The target is a MarR family protein from Propionibacterium.

Target sequence: MCADMVEATRQTSVDALQRIRETRELVARISPAIRRGGLSLEAFLALSALQGASPRGLSMSELAKSTGATPPTLTRHIDTLAARSMVYREIDVRDRRSTVIHISKIGRAAISRIDEQLDAMV

Starting binder sequence: QASSSNNELLQLLLRLLRHAEQIFSFFHRNDPRLFAAFFGDLFDDDDDDDDDDYFFDDDDDDDDEDIIQRLFRRWLFMLQRLAAFLARR

Here is the predicted structure of the unmutated complex.
């Protein structure tokens, strides 16, 4: 009676599961290069976002909103990057209560190393 | 060789981005726990998290919905940043 609708619903579920499995495969293929470059996946993603926002930088609030990471998790990653001199904090000249995070020269070099690791995977 | 492999990764990312909202809507309506379980292992979070820190807390029903939406944003952000990174090469 509703065989066509049941088949369409089942096919949509299979398609969604395949996309999720593809996401796991993607991460498994890219993560080793990121780790060989010295970063966790989430630290690399934050650093990459900061590179794209250069020279303006991003506030912690902007990073949290875009990444979906909880503030404690994001702060930990930013603190780790700052301890490695890959990012730095600057007081916003327009609002001295807020801080903007910038990628440094060392941070850009770290992204370039990961780029080289991805090229070497083939 | 490297450009061929990276092009395959970029095409996979673009496919995932094209379907990301459809995938989320499907699991959000039909099987949100499977979505959360899948994506809970995906990121390099604090590795010493207790097993049930944020997925099975029954004190507030909105916590589960917020966690699923945050995981979706993290997934979408990852796809977008990786695609931008690979396309820049």
């Amino acid at each position: 009676m509703c065989a066509d609708m049941v088949e369409a619903t089942r096919q949509t579920s299979v398609d969604a599961l395949q996309r999720i499995r593809e996401t796991r495969e993607l991460v498994a293929r890219i993560s080793p290069a990121i780790r060989r470059g010295g970063l966790s996946l989430e630290a690399f993603l934050a650093l990459s976002a900061l590179q794209g926002a250069s020279p303006r930088g991003l506030s912690m609030s902007e990073l949290a909103k875009s990444t979906g990471a909880t503030p404690p998790t994001l702060t930990r990653h930013i603190d780790t990057l700052a301890a490695r001199s890959m990012v730095y904090r600057e007081i916003d000249v327009r609002d001295r209560r807020s801080t903007v995070i910038h990628i440094s020269k060392i941070g850009r070099a770290a992204i370039s190393r990961i780029d080289e690791q991805l090229d070497a995977m083939v | 060789q490297a450009s061929s492999s990276n092009n395959e990764l970029l095409q996979l990312l673009l496919r995932l981005l094209r379907h990301a909202e459809q995938i989320f809507s499907f699991f959000h309506r039909n099987d949100p726990r499977l979505f959360a379980a899948f994506f809970g292992d995906l990121f390099d979070d604090d590795d010493d998290d207790d097993d049930d820190d944020y997925f099975f807390d029954d004190d507030d029903d909105d916590d589960d919905e917020d966690i699923i939406q945050r995981l979706f944003r993290r997934w979408l952000f990852m796809l977008q940043r990786l695609a931008a990174f690979l396309a820049r090469r």

All structures and outcomes here are computed predictions rather than measurements, so real binding may differ.

## Step 1: Position 70

Changing R to N at position 70, in the binder's third helix, leaves the score about level. The arginine only grazes target G68 and T70, and the asparagine still grazes G68, so there is probably little to lose. The starting design remains the parent, the best design so far, on which each step builds.

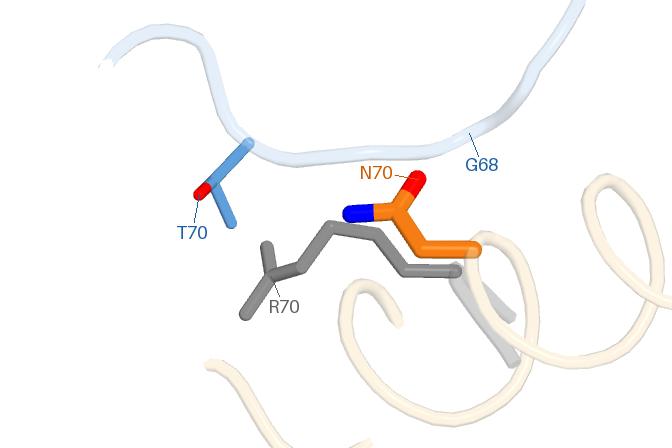
R to N at position 70 near target G68 and T70, with the old side chain gray, the new one orange and target residues blue. Here and below, any dashes link polar atoms that lie close in one sampled model; the description keeps to bonds found in a majority of the models.

## Step 2: Positions 38, 41, 44 and 74

This step combines F to Q at position 38, D to L at 41, D to H at 44 and R to N at 74. The predicted effect is negative. In the parent, binder F38 rests against target I20, T23 and R24, while binder R74 forms a salt bridge with target E42. Both aspartates have little or no contact. Losing the ring or the charge pair could be responsible, but none of the new residues is placed reliably. The parent stays.

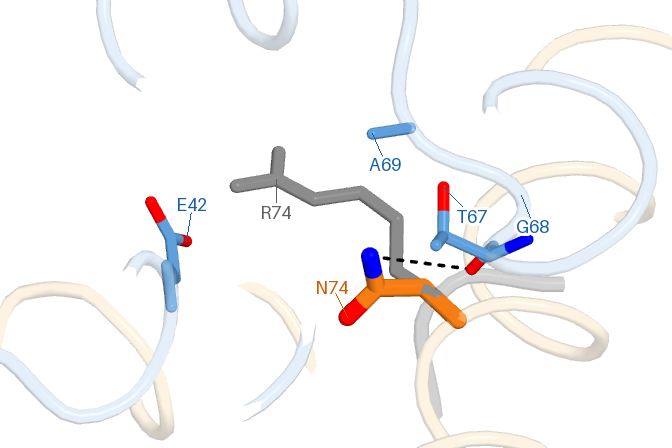
R to N at position 74, with target E42, T67, G68 and A69.

## Step 3: Position 43

With F to I at position 43, in the second helix, the design is predicted to bind worse and is dropped. Both side chains lie against target E42, so the contacts alone do not explain the difference.

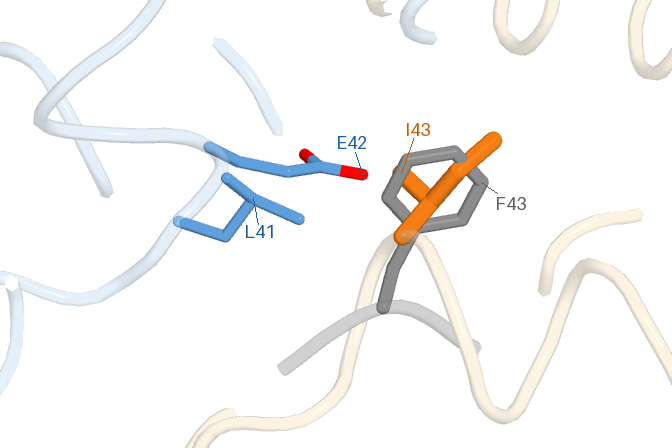
F to I at position 43, beside target L41 and E42.

## Step 4: Position 82

The substitution L to A at position 82 is far inferior by the score. From the third helix, the leucine meets target I30 and L45, whereas the alanine variant has no dependable placement. A methyl group is probably too short to fill this hydrophobic space, and the leucine is retained.

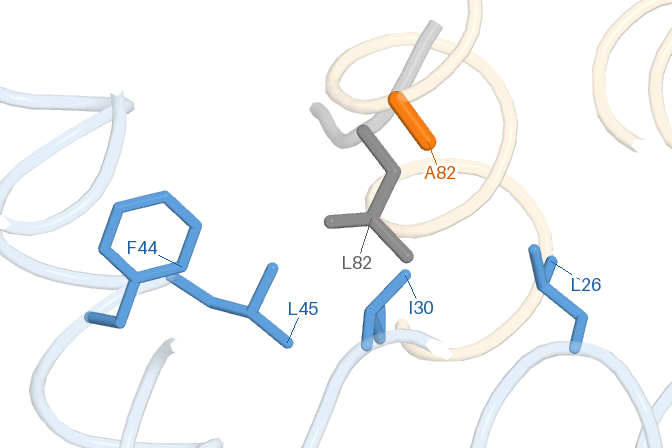
L to A at position 82, among target L26, I30, F44 and L45.

## Step 5: Positions 9, 42, 43 and 46

Together, L to Y at position 9, L to E at 42, F to N at 43 and D to E at 46 have a strongly negative predicted effect. Binder L9 originally touches target R29 and I30, binder L42 covers target T23 and V27, and binder F43 meets target E42. Loop position 46 has no lasting partner. A charge facing the target's valine is plausibly costly, but the variant's arrangement is uncertain and no cause is isolated. All four are discarded.

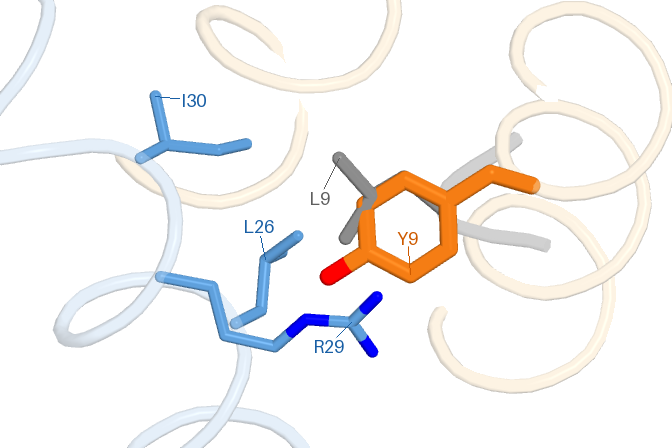
L to Y at position 9, overlaid on the parent's pose, with target L26, R29 and I30.

## Step 6: Position 6

The design with N to R at position 6, in the first helix, is predicted to bind better. The asparagine's hydrogen bond to target D119 gives way to salt bridges with target D115 and D119. Arginine's length and positive charge likely suit this acidic patch. Binder F85 also gains contact with target I114. This variant becomes the parent.

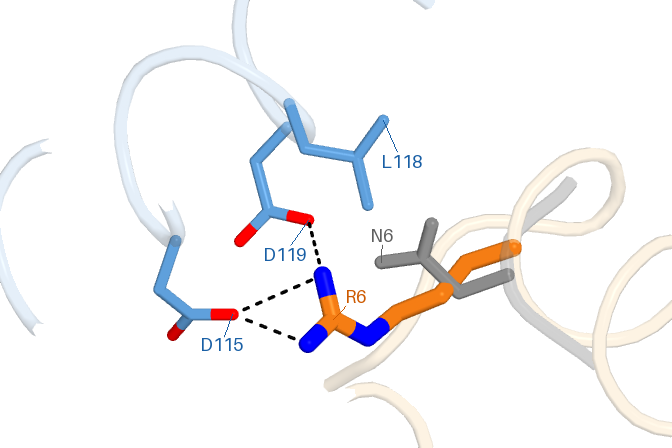
N to R at position 6, facing target D115, L118 and D119.

## Step 7: Positions 16, 26, 38 and 50

Here the substitutions are L to E at position 16, F to T at 26, F to Y at 38 and D to Q at 50. The result is far inferior by the score and is set aside. The parent's L16, F26 and F38 follow a stretch of target that includes A16, R19, I20 and T23, while loop position 50 has no stable contact. Making that binder face more polar probably disrupts its packing, although the variant cannot be positioned with confidence.

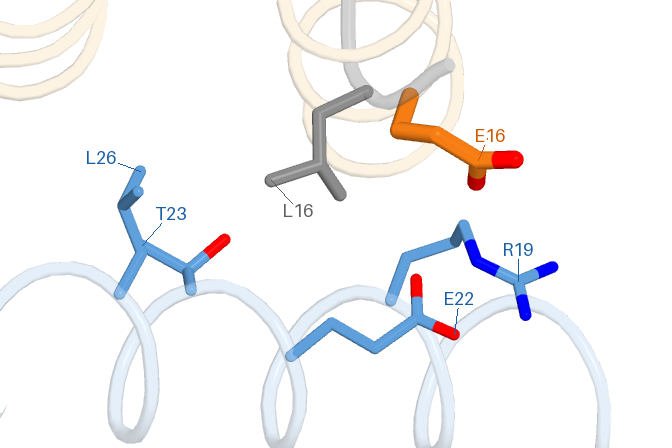
L to E at position 16, overlaid on the parent's pose, with target R19, E22, T23 and L26.

## Step 8: Position 73

For R to I at position 73, the predicted effect is neutral. This third-helix arginine skims target K65 through G68. The isoleucine settles against G68, and binder Y54 reaches target T70, but these contacts seem to add little. The parent is unchanged.

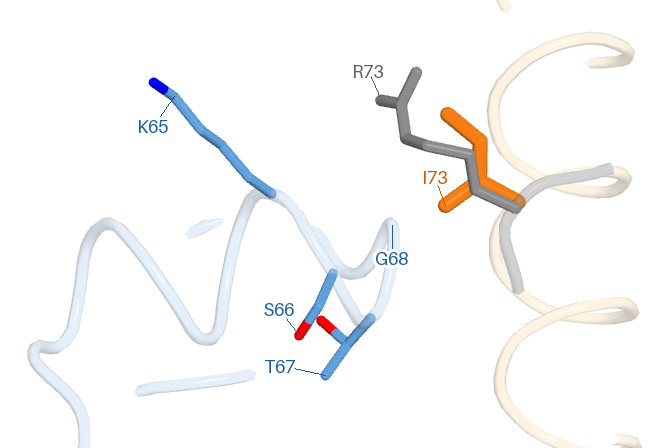
R to I at position 73, alongside target K65, S66, T67 and G68.

## Step 9: Position 3

Substituting S to W at position 3 makes no real difference to the score. Neither residue, near the start of the first helix, holds a contact with the target, which probably explains why extra bulk achieves nothing. Binder F85 picks up target L118, but the substitution is not kept.

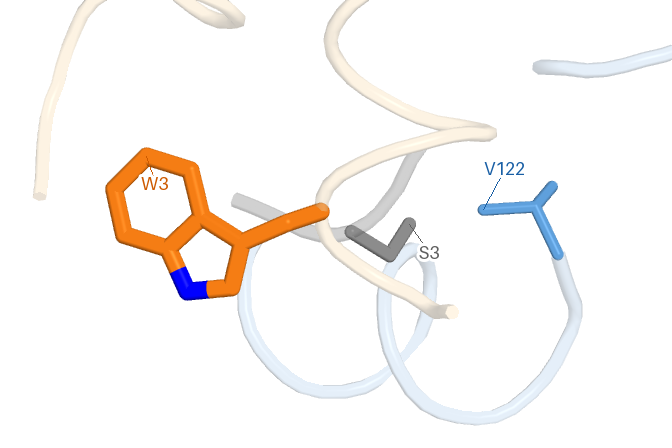
S to W at position 3, with target V122.

## Step 10: Positions 12, 26, 73 and 85

A variant with L to Q at position 12, F to Y at 26, R to Q at 73 and F to Y at 85 is predicted to bind worse. Binder Q12 gives up packing against target E22, binder Y26 loses target T12, and position 73 stays marginal. Binder Y85 hydrogen bonds to target D115 but leaves target I111 and I114, and binder R6 loses its bridge to D115. New polar contacts may not repay the lost packing, though the substitutions cannot be judged separately. The parent stands.

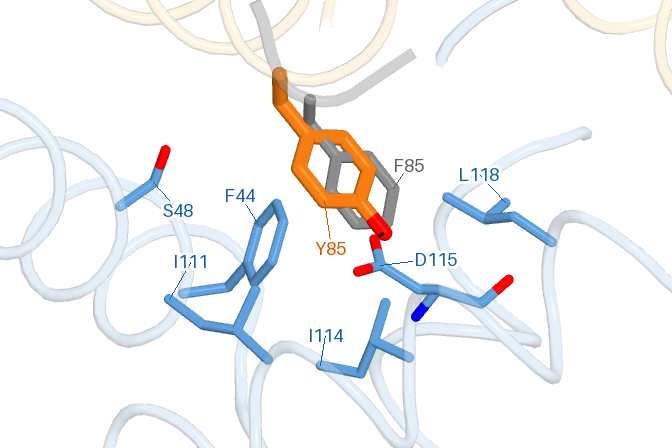
F to Y at position 85, with target F44, I111, I114, D115 and L118.

## Step 11: Position 81

The predicted effect of R to Q at position 81, in the third helix, is positive. The arginine lies on target L45 and A49 and hydrogen bonds to the backbone of target S48. Glutamine stays against A49 and bonds to both S48 and the A49 backbone, suggesting that a shorter, neutral amide fits these polar groups more closely. Binder R15 also gains a salt bridge with target E22. Q81 joins R6 in the parent.

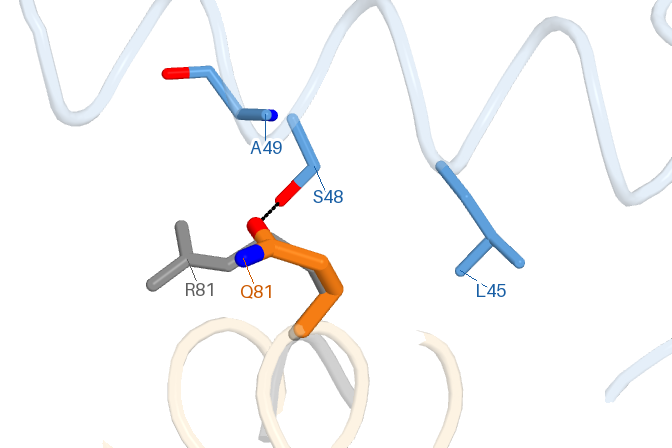
R to Q at position 81, next to target L45, S48 and A49.

## Step 12: Position 75

By the score, W to Y at position 75 is on a par with the parent. Both third-helix side chains hydrogen bond to target T23, and tyrosine also leans on it. Either polar aromatic apparently serves, and the parent keeps its tryptophan.

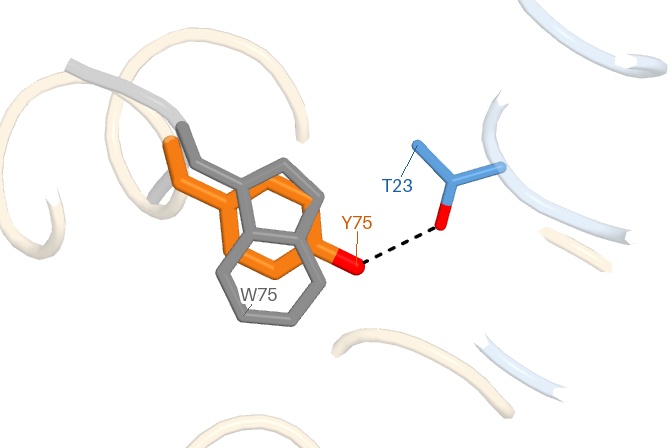
W to Y at position 75, beside target T23.

## Step 13: Position 16

After L to F at position 16, the design is predicted to bind much worse. The first-helix leucine touches target R19, and the ring extends to target I20 and T23 as well. However, binder Q81 loses its packing and hydrogen bond with target A49. The bulkier residue may shift the binder, gaining local contact at the expense of fit elsewhere. Leucine stays.

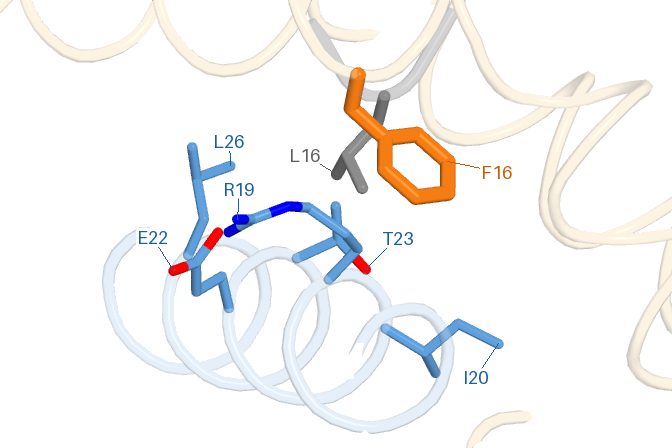
L to F at position 16, with target R19, I20, E22, T23 and L26.

## Step 14: Position 2

Changing A to Q at position 2 has a neutral predicted effect. Alanine sits against target D119, whereas glutamine merely brushes target V122. This tip of the binder seems to contribute little, and the substitution is not carried forward.

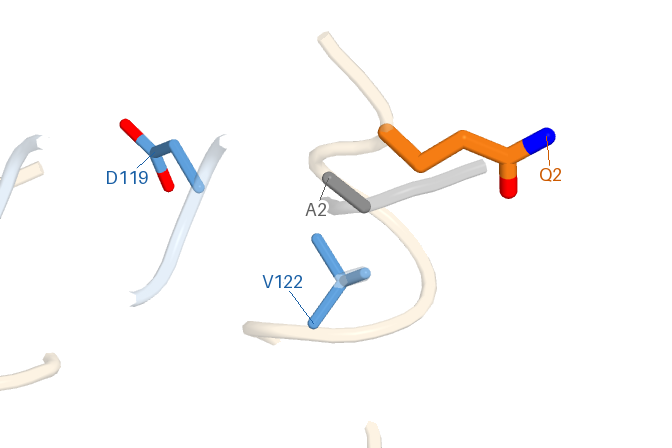
A to Q at position 2, near target D119 and V122.

## Step 15: Position 12

With L to K at position 12, predicted binding is about the same. The first-helix leucine contacts target E22 and L26. Lysine keeps the L26 contact, presumably through its hydrocarbon stem, but brings its charge near target R29, and binder R89 loses a salt bridge to target D115. These changes appear tolerable, and the parent remains as it is.

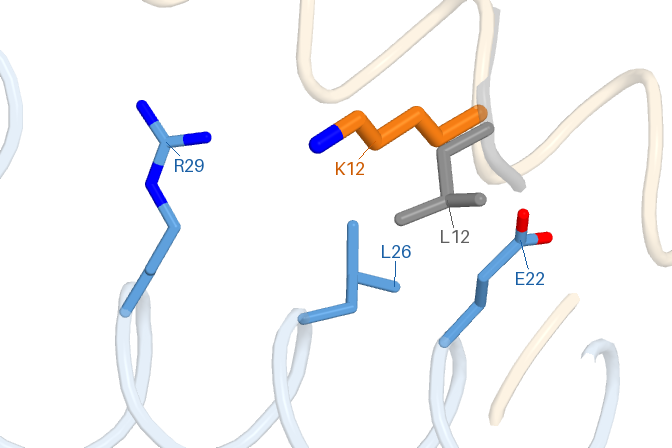
L to K at position 12, with target E22, L26 and R29.

## Step 16: Position 88

The substitution R to F at position 88, in the binder's tail, roughly ties with the parent by the score and is not adopted. The arginine lightly touches target Q51, I111, S112 and D115, and the ring finds no consistent partner, suggesting a peripheral site. Elsewhere, binder F56 gains target T70 while binder A2 loses target D119.

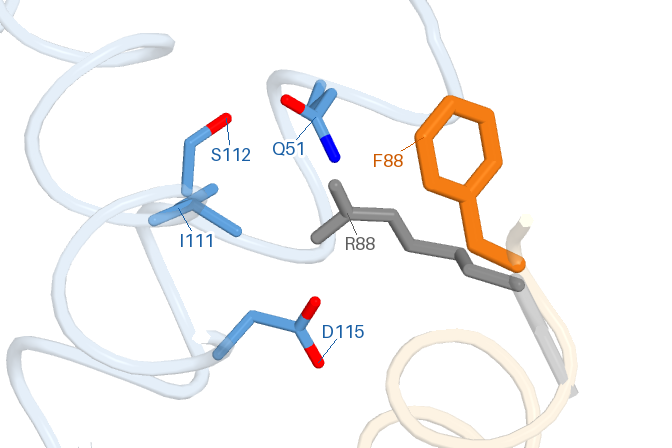
R to F at position 88, with target Q51, I111, S112 and D115.

## Step 17: Positions 19, 23, 38 and 75

Combining H to E at position 19, I to V at 23, F to L at 38 and W to Y at 75 gives a design that is superior by the score. Where histidine has no regular partner, binder E19 forms a salt bridge with target R19. Binder V23 keeps contact with that arginine and adds target A16 and I20. Binder L38 covers less than the ring it replaces, but retains target I20 and makes a backbone hydrogen bond to target R24. Binder Y75 still bonds to target T23, and binder F27 gains target L17.

Charge pairing and a closer fit of smaller side chains are both plausible reasons. Only the tyrosine has been tried alone, with a neutral result, so no single substitution earns the credit. All four enter the parent.

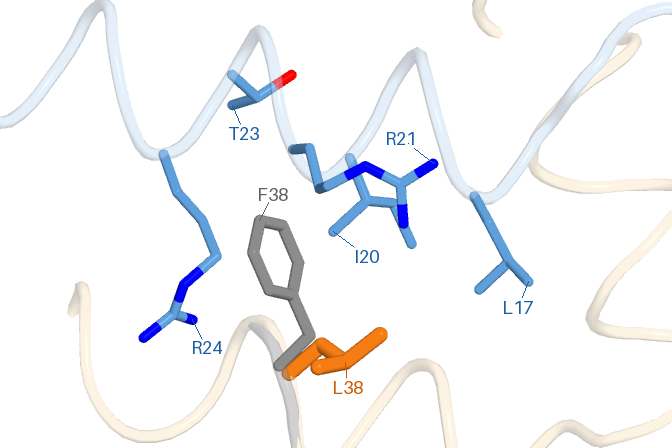
F to L at position 38, with target L17, I20, R21, T23 and R24.

## Step 18: Position 30

The score is essentially unmoved by N to E at position 30. Neither side chain engages the target from this spot late in the first helix, and a new contact between binder D53 and target T70 brings no evident benefit. The asparagine stays.

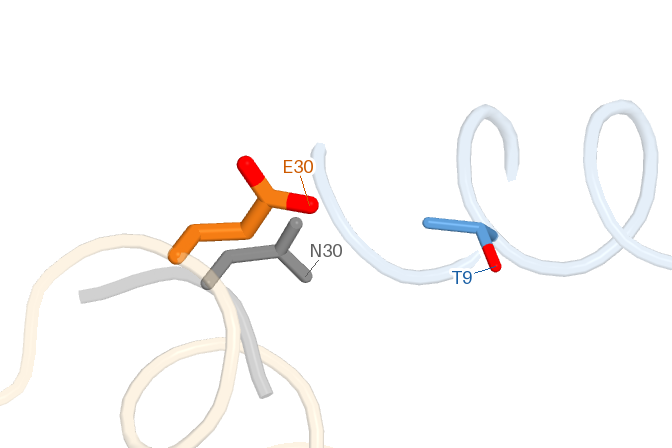
N to E at position 30, with target T9.

## Step 19: Positions 9, 22, 43 and 81

The set L to Y at position 9, Q to N at 22, F to H at 43 and Q to L at 81 is predicted to bind far worse and is rejected. In the parent, binder L9 meets target R29, binder F43 meets target E42, and binder Q22 is free of steady contact. Leucine at 81 cannot reproduce glutamine's side-chain hydrogen bonds to target S48 and A49. That loss may contribute, but the modelled pose is unreliable, and positions 9 and 43 also change in the unfavorable step 5.

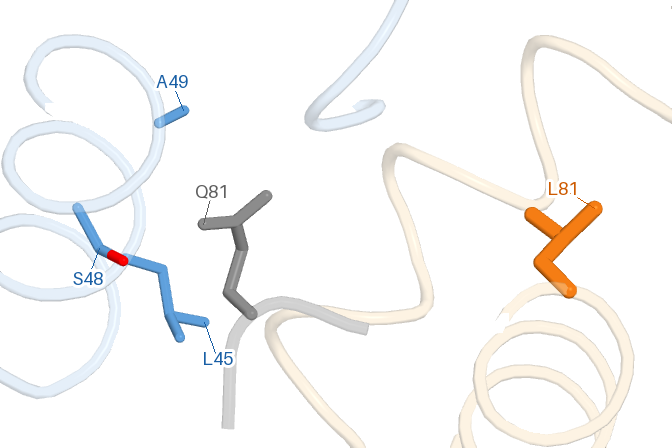
Q to L at position 81, overlaid on the parent's pose, with target L45, S48 and A49.

## The resulting design

The best design comes from step 17. It carries R6, E19, V23, L38, Y75 and Q81, is far superior to the start by the score, and has a confidently predicted interface.

Final sequence: QASSSRNELLQLLLRLLREAEQVFSFFHRNDPRLFAALFGDLFDDDDDDDDDDYFFDDDDDDDDEDIIQRLFRRYLFMLQQLAAFLARR

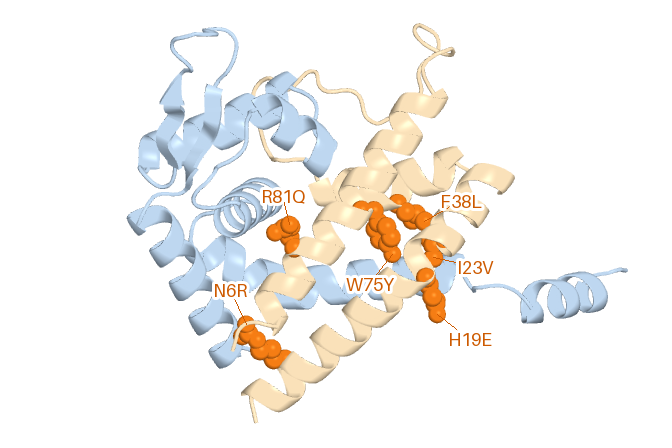
The final complex, with the target pale blue, the binder pale orange and side chains that differ from the start as orange spheres.

## What this target wants

The predictions favor a hydrophobic core with carefully sized side chains. The clearest evidence supports binder L82 against target I30 and L45, binder L16 against target R19 and T23, and phenylalanine over isoleucine at position 43. In the model, binder V23, F27 and L38 also cover target I20, binder F77 and M78 meet target L45, and binder F85 sits against target F44, I111 and I114, although none is tested alone.

Around this core, the predictions favor matched polar partners: arginine at 6 for target D115 and D119, glutamine at 81 for target S48 and A49, and a hydrogen-bonding aromatic at 75 for target T23. Glutamate at 19 for target R19 and arginine at 74 for target E42 have support only from combined substitutions.

The substitutions tried singly at binder positions 2, 3, 12, 30, 70, 73 and 88 make little difference. The predictions argue against shrinking position 82 or enlarging position 16 and, more tentatively, against making several hydrophobic contact residues polar at once.